Side-chain swaps in a nanobody against LolA

The target was the outer membrane lipoprotein carrier protein LolA from an unclassified Anaeromyxobacter: MPTMLVALALIAASPPEITADALRARYREVRLLTADVVQVKEGRFWARPFESHIRLRYTPQRVTWETLSPVPSTVVIEGGSLTVRGPSGEYRELAGMANDPRFAALLRFLRALLALDLASLERDFVLDYGPGELVARPRPGPDVPLFTGVRLRFDRDLELVSLELETASERTRLTFHHVRHEPAPPRPGTPEAR

The starting nanobody, numbered sequentially along its chain: QVQLVESGGGLAQAGGSLRLSCAASGRTISNYDVAWFRQPPGKEREFVAAGNVLLGLTYYADSVKGRFTISRDNAKNTVYLQMNSLKPEDTAVYYCAAGRFVLSVTPEDFDYWGQGTQVTVSS

A model of the two together, with the target as the first chain:
Amino acid sequence: MPTMLVALALIAASPPEITADALRARYREVRLLTADVVQVKEGRFWARPFESHIRLRYTPQRVTWETLSPVPSTVVIEGGSLTVRGPSGEYRELAGMANDPRFAALLRFLRALLALDLASLERDFVLDYGPGELVARPRPGPDVPLFTGVRLRFDRDLELVSLELETASERTRLTFHHVRHEPAPPRPGTPEAR
Amino acid sequence: QVQLVESGGGLAQAGGSLRLSCAASGRTISNYDVAWFRQPPGKEREFVAAGNVLLGLTYYADSVKGRFTISRDNAKNTVYLQMNSLKPEDTAVYYCAAGRFVLSVTPEDFDYWGQGTQVTVSS
């Protein structure tokens, strides 16, 4: 019996050390990120969990969020605008949304999350680092926050595995698959000097 | 083309509850933002509640916060309004609406509307 396989599996399951420096080194200057994403939404608004399958493509200039199922649609964020194309050819462009604070906050947050731009996230959130995870909570302030909590989970190579977003009424979980980066990230624990 | 049909209205006592349903047909509205509006007697249509699909956010008029809950069941292509602690001032015709990327709560942002269901709350 392969006792070695059991031992190797237990060693490989050890949670990674998460620090701000390790994440900054791992995600420095991402030029392209692609992934397959499984999204699950649940909470009082949803009578049952709502699952979607998405193809994500990120560059610093353009985010493409392509829902493949159950109902196809494509969201493109570029510059200060958002474009949506629906399953029946419906089209909406939301240009100049800088004056809508809910939408501006969403765009700022999404860009910072996808780039793992910790400095930008820290402007609006308190970041707590732990084994295998990063938790972001909104800074105290006079306004009701858009998100009440954000939790990111990482594998042993500091690859983002899942992201959970909470609002007052809903939880959204994103699970990332087939993630690719350009440039390729450095290995965890390797001195960052390149 | 989407058709929306409300049901579940009727007569309720103050302090009671009702659950409104809005059944969609023609095609799925799972990617549509949804809302409830109401028109009290002799008044213009006013916002009650809305749900945004992209962000998962819900919005409520101040007069109904904590008493009303909007929800949806995409498998049944249906939107709900749970109305608790009803007051006589909740008396109105209630309308279901659906639209894409609705970031405001104005009627002009919604593409599809139901015919309405009457809710009457007696003291």

Every structure and every change in binding here came from prediction, not measurement.

The first mutant, L54P in CDR2, made predicted binding much weaker than the starting design's. The leucine's backbone had hydrogen-bonded to LolA's K41, whereas the mutant could not be placed with confidence. Proline lacks an amide hydrogen and restricts the backbone, so it may have disrupted that arrangement.

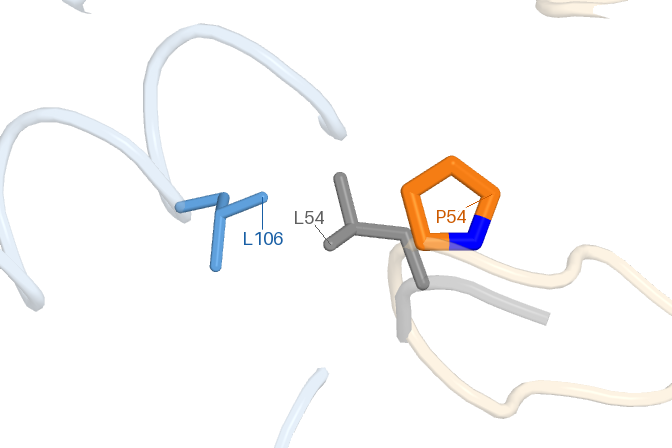
L54P laid onto the earlier pose near LolA's L106, with the old side chain gray, the new one orange and target residues blue. In every panel, a dashed line is a polar contact in that particular model; the text goes by what most predictions agree on, which may be fewer bonds.

Together, N31L in CDR1 and D109E in CDR3 were expected to hurt. N31 had touched LolA's V71 and hydrogen-bonded to its backbone, while D109 only grazed the target's R92. Leucine cannot form that side-chain bond, but the mutant's pose was uncertain and neither swap could be singled out.

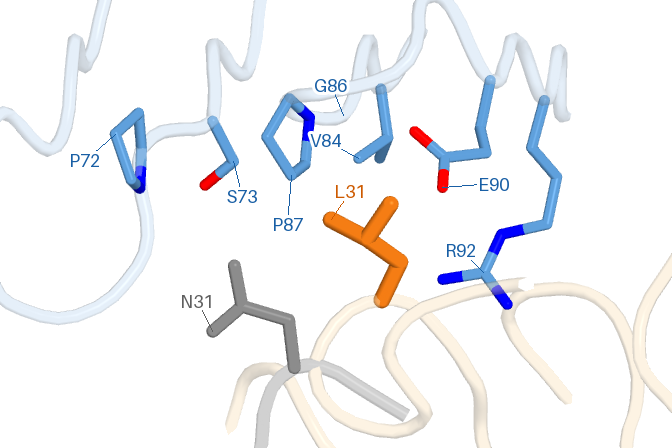
N31L near LolA's S73, V84 and P87.

With R100W in CDR3, predicted binding was stronger. The arginine had formed a salt bridge with LolA's E90. Tryptophan gave that up but kept the backbone hydrogen bond to the target's R92 and spread across S73, V84, R85, G86, E90 and R92. A broad ring probably suited this surface better than a flexible, charged chain. CDR2 also gained contacts with LolA's S169 and E170, and this mutant became the running best.

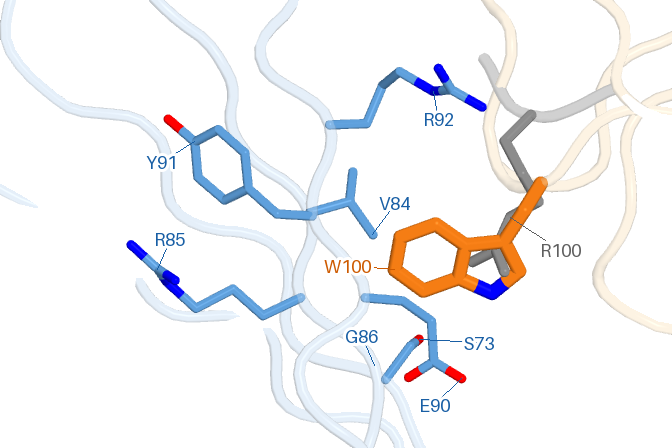
R100W among LolA's S73, V84, E90 and R92.

Pairing V53T in CDR2 with the reversal W100R weakened predicted binding. Threonine settled against LolA's W46, which valine had only brushed. The restored arginine, however, scarcely reached the target's P87 and R92, and the nanobody's D111 lost its salt bridge to R92. Given the previous mutant, removing the ring was the likelier cause.

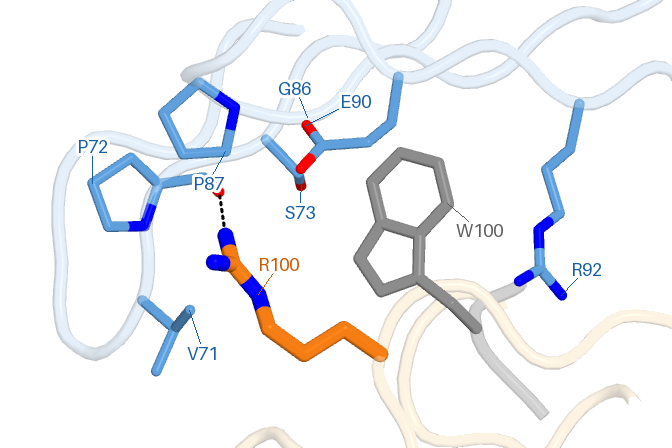
W100R beside LolA's P87, E90 and R92.

The CDR2 swaps G56Q and Y59F were expected to hurt. Glycine's backbone had hydrogen-bonded to LolA's S169 and E170; glutamine instead leaned on E170 and bonded to T172. The nanobody's L54 also lost its bond to the target's K41. Position 59 made no lasting contact either way, so a side chain at 56 may have displaced the loop, though neither swap was tried alone.

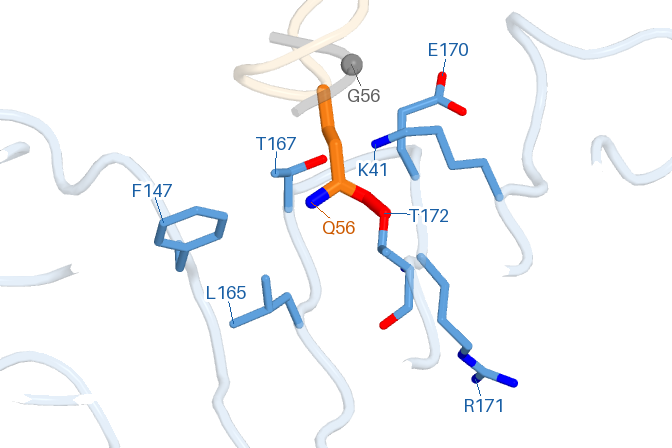
G56Q near LolA's K41, E170 and T172.

Predicted binding was far weaker with F101V in CDR3. Phenylalanine had rested against LolA's V84, and the valine mutant had no reliable pose. The shorter side chain perhaps filled too little space or gave the loop less support.

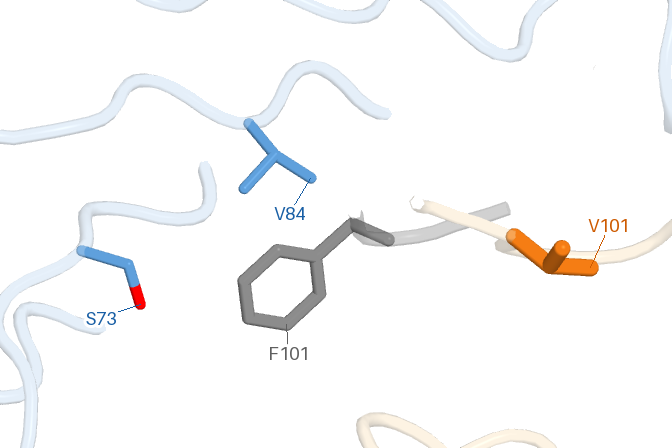
F101V laid onto the earlier pose beside LolA's S73 and V84.

V53K in CDR2 was expected to hurt badly. Valine had made only light contact with LolA's K41 and W46, and the mutant's placement was uncertain. A long, positive side chain may fit poorly between another lysine and an aromatic ring.

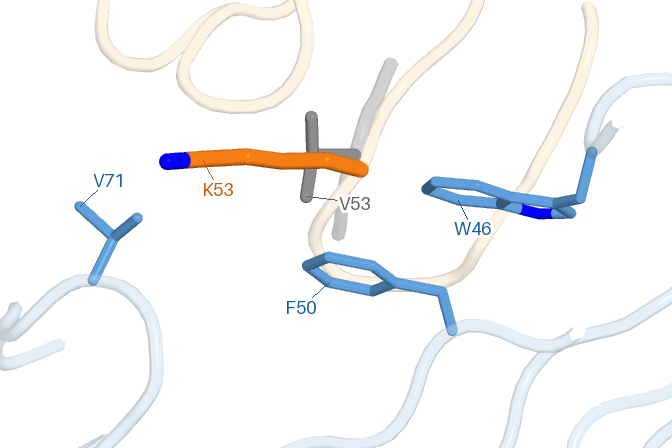
V53K near LolA's W46, F50 and V71.

Combining I29L in CDR1 with D109Y in CDR3 gave stronger predicted binding. Position 29 had no consistent contact before or after. Where aspartate had grazed LolA's R92, tyrosine lay against both R92 and L94, plausibly because an aromatic ring suits arginine's flat end and leucine's hydrocarbon. Elsewhere, the nanobody gained contacts with the target's R44, S73 and L82, while G56 lost its bond to E170 and F101 left V84. The tyrosine was never tested alone, and both swaps entered the running best.

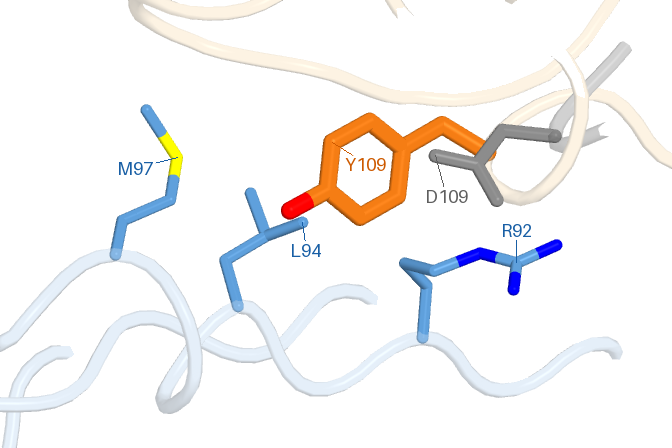
D109Y beside LolA's R92, L94 and M97.

L103H in CDR3 left predicted binding much weaker. Leucine had nestled among LolA's M97, R102, F103 and L146. Histidine made new hydrogen bonds to the target's D100 and R102 but lost F103 and L146. Those bonds apparently could not compensate for leaving a largely hydrophobic patch.

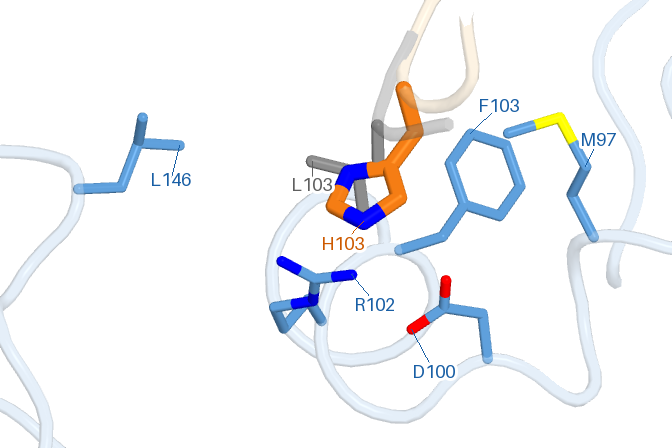
L103H among LolA's M97, D100, R102, F103 and L146.

Another CDR3 swap, F110T, was expected to hurt a great deal. Phenylalanine had hardly met LolA's R92, and no dependable pose emerged with threonine. Target contacts did not explain the loss; the ring may have supported the nanobody's own loop.

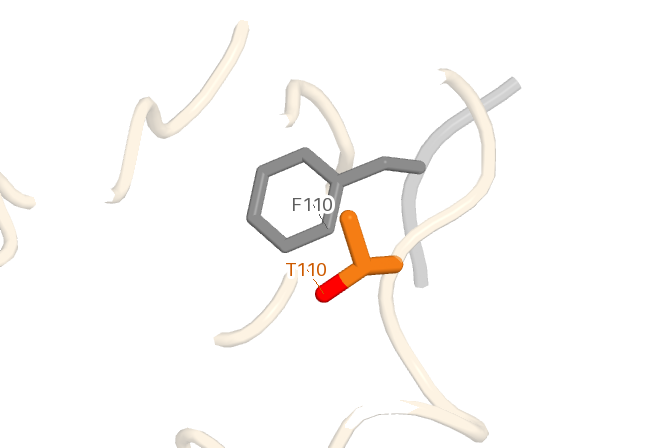
F110T, with no target residue close enough to be drawn.

N31Q in CDR1 was expected to help. Asparagine had hydrogen-bonded to LolA's S73 and the backbone of V71. Glutamine gave up those bonds and lay along the target's T67, V71 and S73, while contacts elsewhere with R44 and L82 disappeared. Extra reach with a polar tip may have suited this partly polar surface, which would also fit the earlier result with leucine. This became the running best.

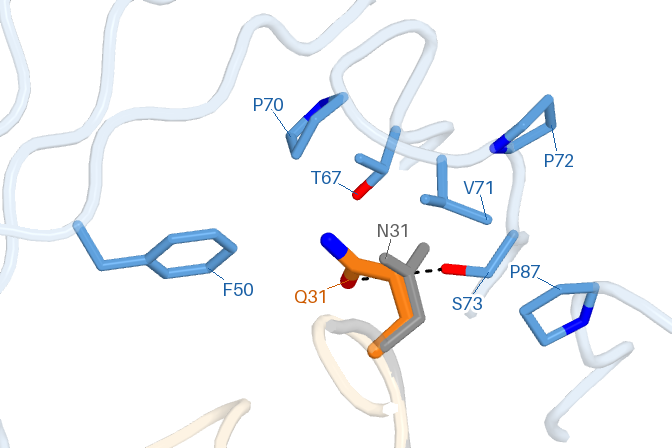
N31Q beside LolA's T67, V71 and S73.

Predicted binding was far weaker when S30G in CDR1 was combined with V105P in CDR3. Serine had sat against LolA's F50, which glycine only skimmed, and neighboring CDR1 contacts rearranged. Position 105 had no persistent target contact in either form, so any harm from proline probably came through loop shape. This mutant alone could not separate the swaps.

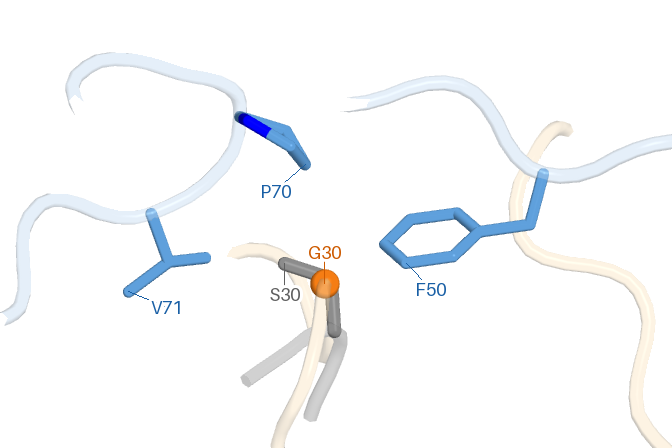
S30G near LolA's F50, P70 and V71.

With Y32P in CDR1, predicted binding weakened. Tyrosine had lain against LolA's P87 and E90 and hydrogen-bonded to E90. The mutant adopted a different pose, with proline meeting the target's L94. Losing the ring and hydroxyl, or constraining the backbone, may have unsettled the original orientation.

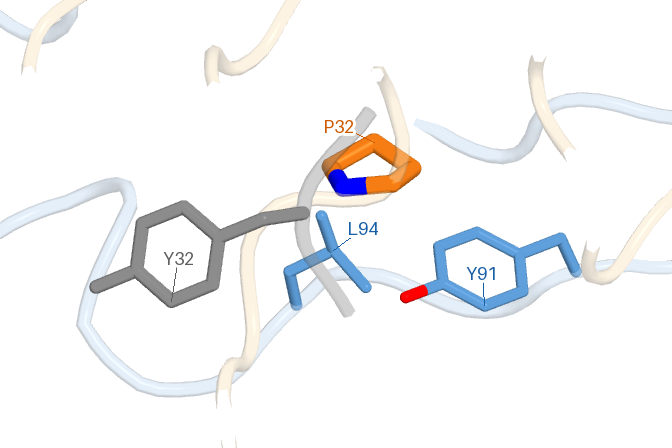
Y32P near LolA's Y91 and L94, with the old binder laid onto the new pose.

N52F and L55I, both in CDR2, were expected to hurt substantially. Asparagine had brushed LolA's F45, but phenylalanine found no steady partner. Leucine had reached the target's L106, L110 and F147, of which isoleucine kept only L106. That thinner hydrophobic contact was a plausible cause, although both swaps could have contributed.

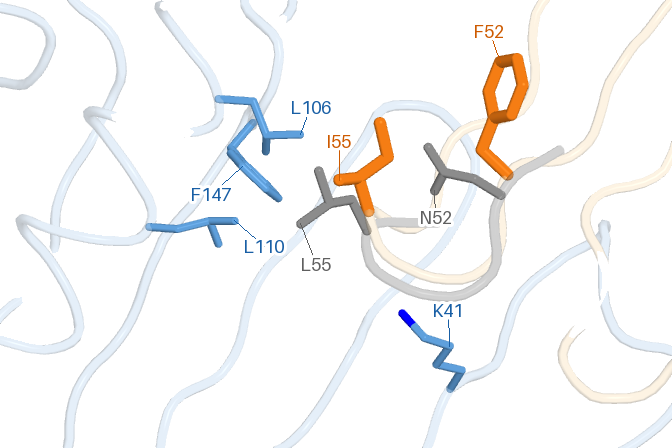
L55I and N52F, with LolA's K41, L106, L110 and F147.

V102P in CDR3 made predicted binding much weaker. Valine had touched LolA's F103, whereas the mutant could not be confidently positioned. Both residues are nonpolar, so proline's backbone restriction seemed the more likely problem.

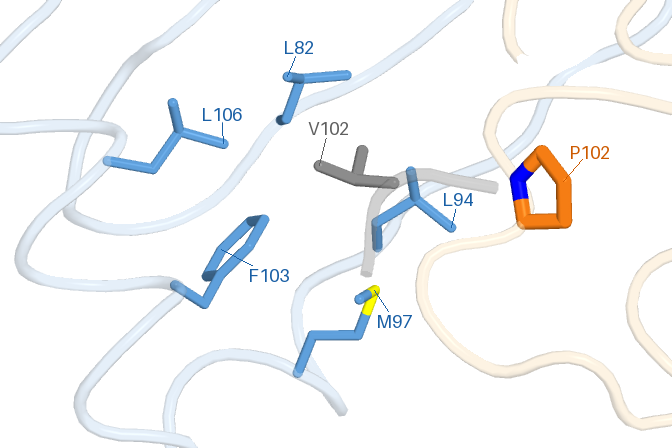
V102P laid onto the earlier pose near LolA's L82, M97 and F103.

On its own, S30G left predicted binding about the same. Glycine again loosened the contact with LolA's F50, but the nanobody's Q31 picked it up, perhaps compensating. This pointed to V105P, alone or in combination, as the source of the earlier large loss. The running best kept its serine.

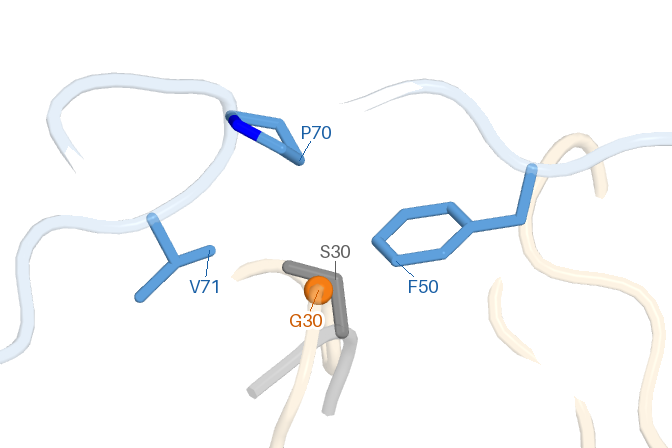
S30G beside LolA's F50, P70 and V71.

L55I alone was expected to hurt severely. Isoleucine kept LolA's L106 and reached L146 but again lost L110 and F147, and neighboring CDR2 contacts with the target's V75 and S169 disappeared. It is about as hydrophobic as leucine but branches closer to the backbone, so shape probably mattered. This swap could account for the earlier loss without N52F.

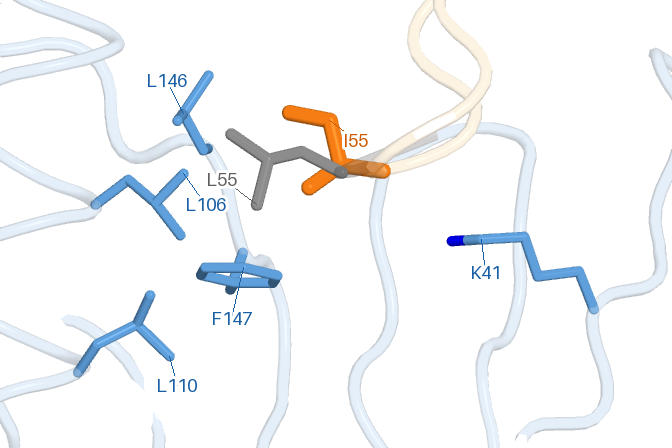
L55I among LolA's L106, L110, L146 and F147.

The best design overall carried I29L, N31Q, R100W and D109Y. Its modelled interface was confident, and its predicted binding was much stronger than the starting nanobody's.

Its sequence: QVQLVESGGGLAQAGGSLRLSCAASGRTLSQYDVAWFRQPPGKEREFVAAGNVLLGLTYYADSVKGRFTISRDNAKNTVYLQMNSLKPEDTAVYYCAAGWFVLSVTPEYFDYWGQGTQVTVSS

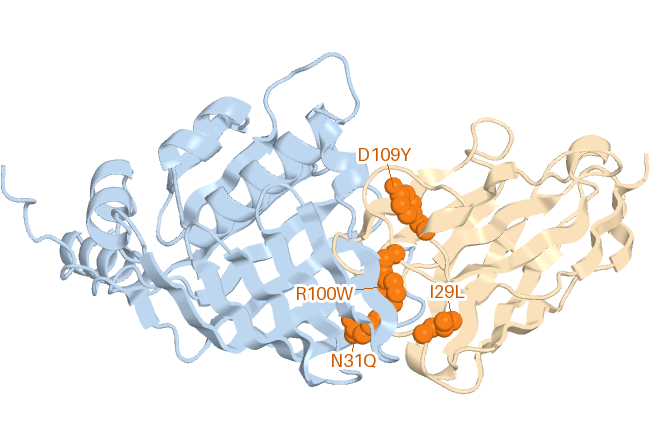
The final complex, with LolA pale blue, the nanobody pale orange and side chains that differ from the start as orange spheres.

The predictions favored broad side-chain contact around LolA's V84 to L94. That meant tryptophan at nanobody position 100, the original tyrosine at 32 and, less certainly, tyrosine at 109. Glutamine at 31 suited the target's T67, V71 and S73. LolA's hydrophobic patches favored leucine at nanobody positions 55 and 103, with valine at 102.

The modelled interface also relied on backbone hydrogen bonds from the nanobody's V53, L54 and G56, and on framework residues 70 to 75 lying along LolA's F45 to F50, a stretch no swap tested. The predictions favored keeping glycine at 56 and the phenylalanines at 101 and 110, even though those rings had little direct target contact. They argued against lysine at 53, isoleucine at 55, histidine at 103, and proline at 32, 54, 102 and probably 105.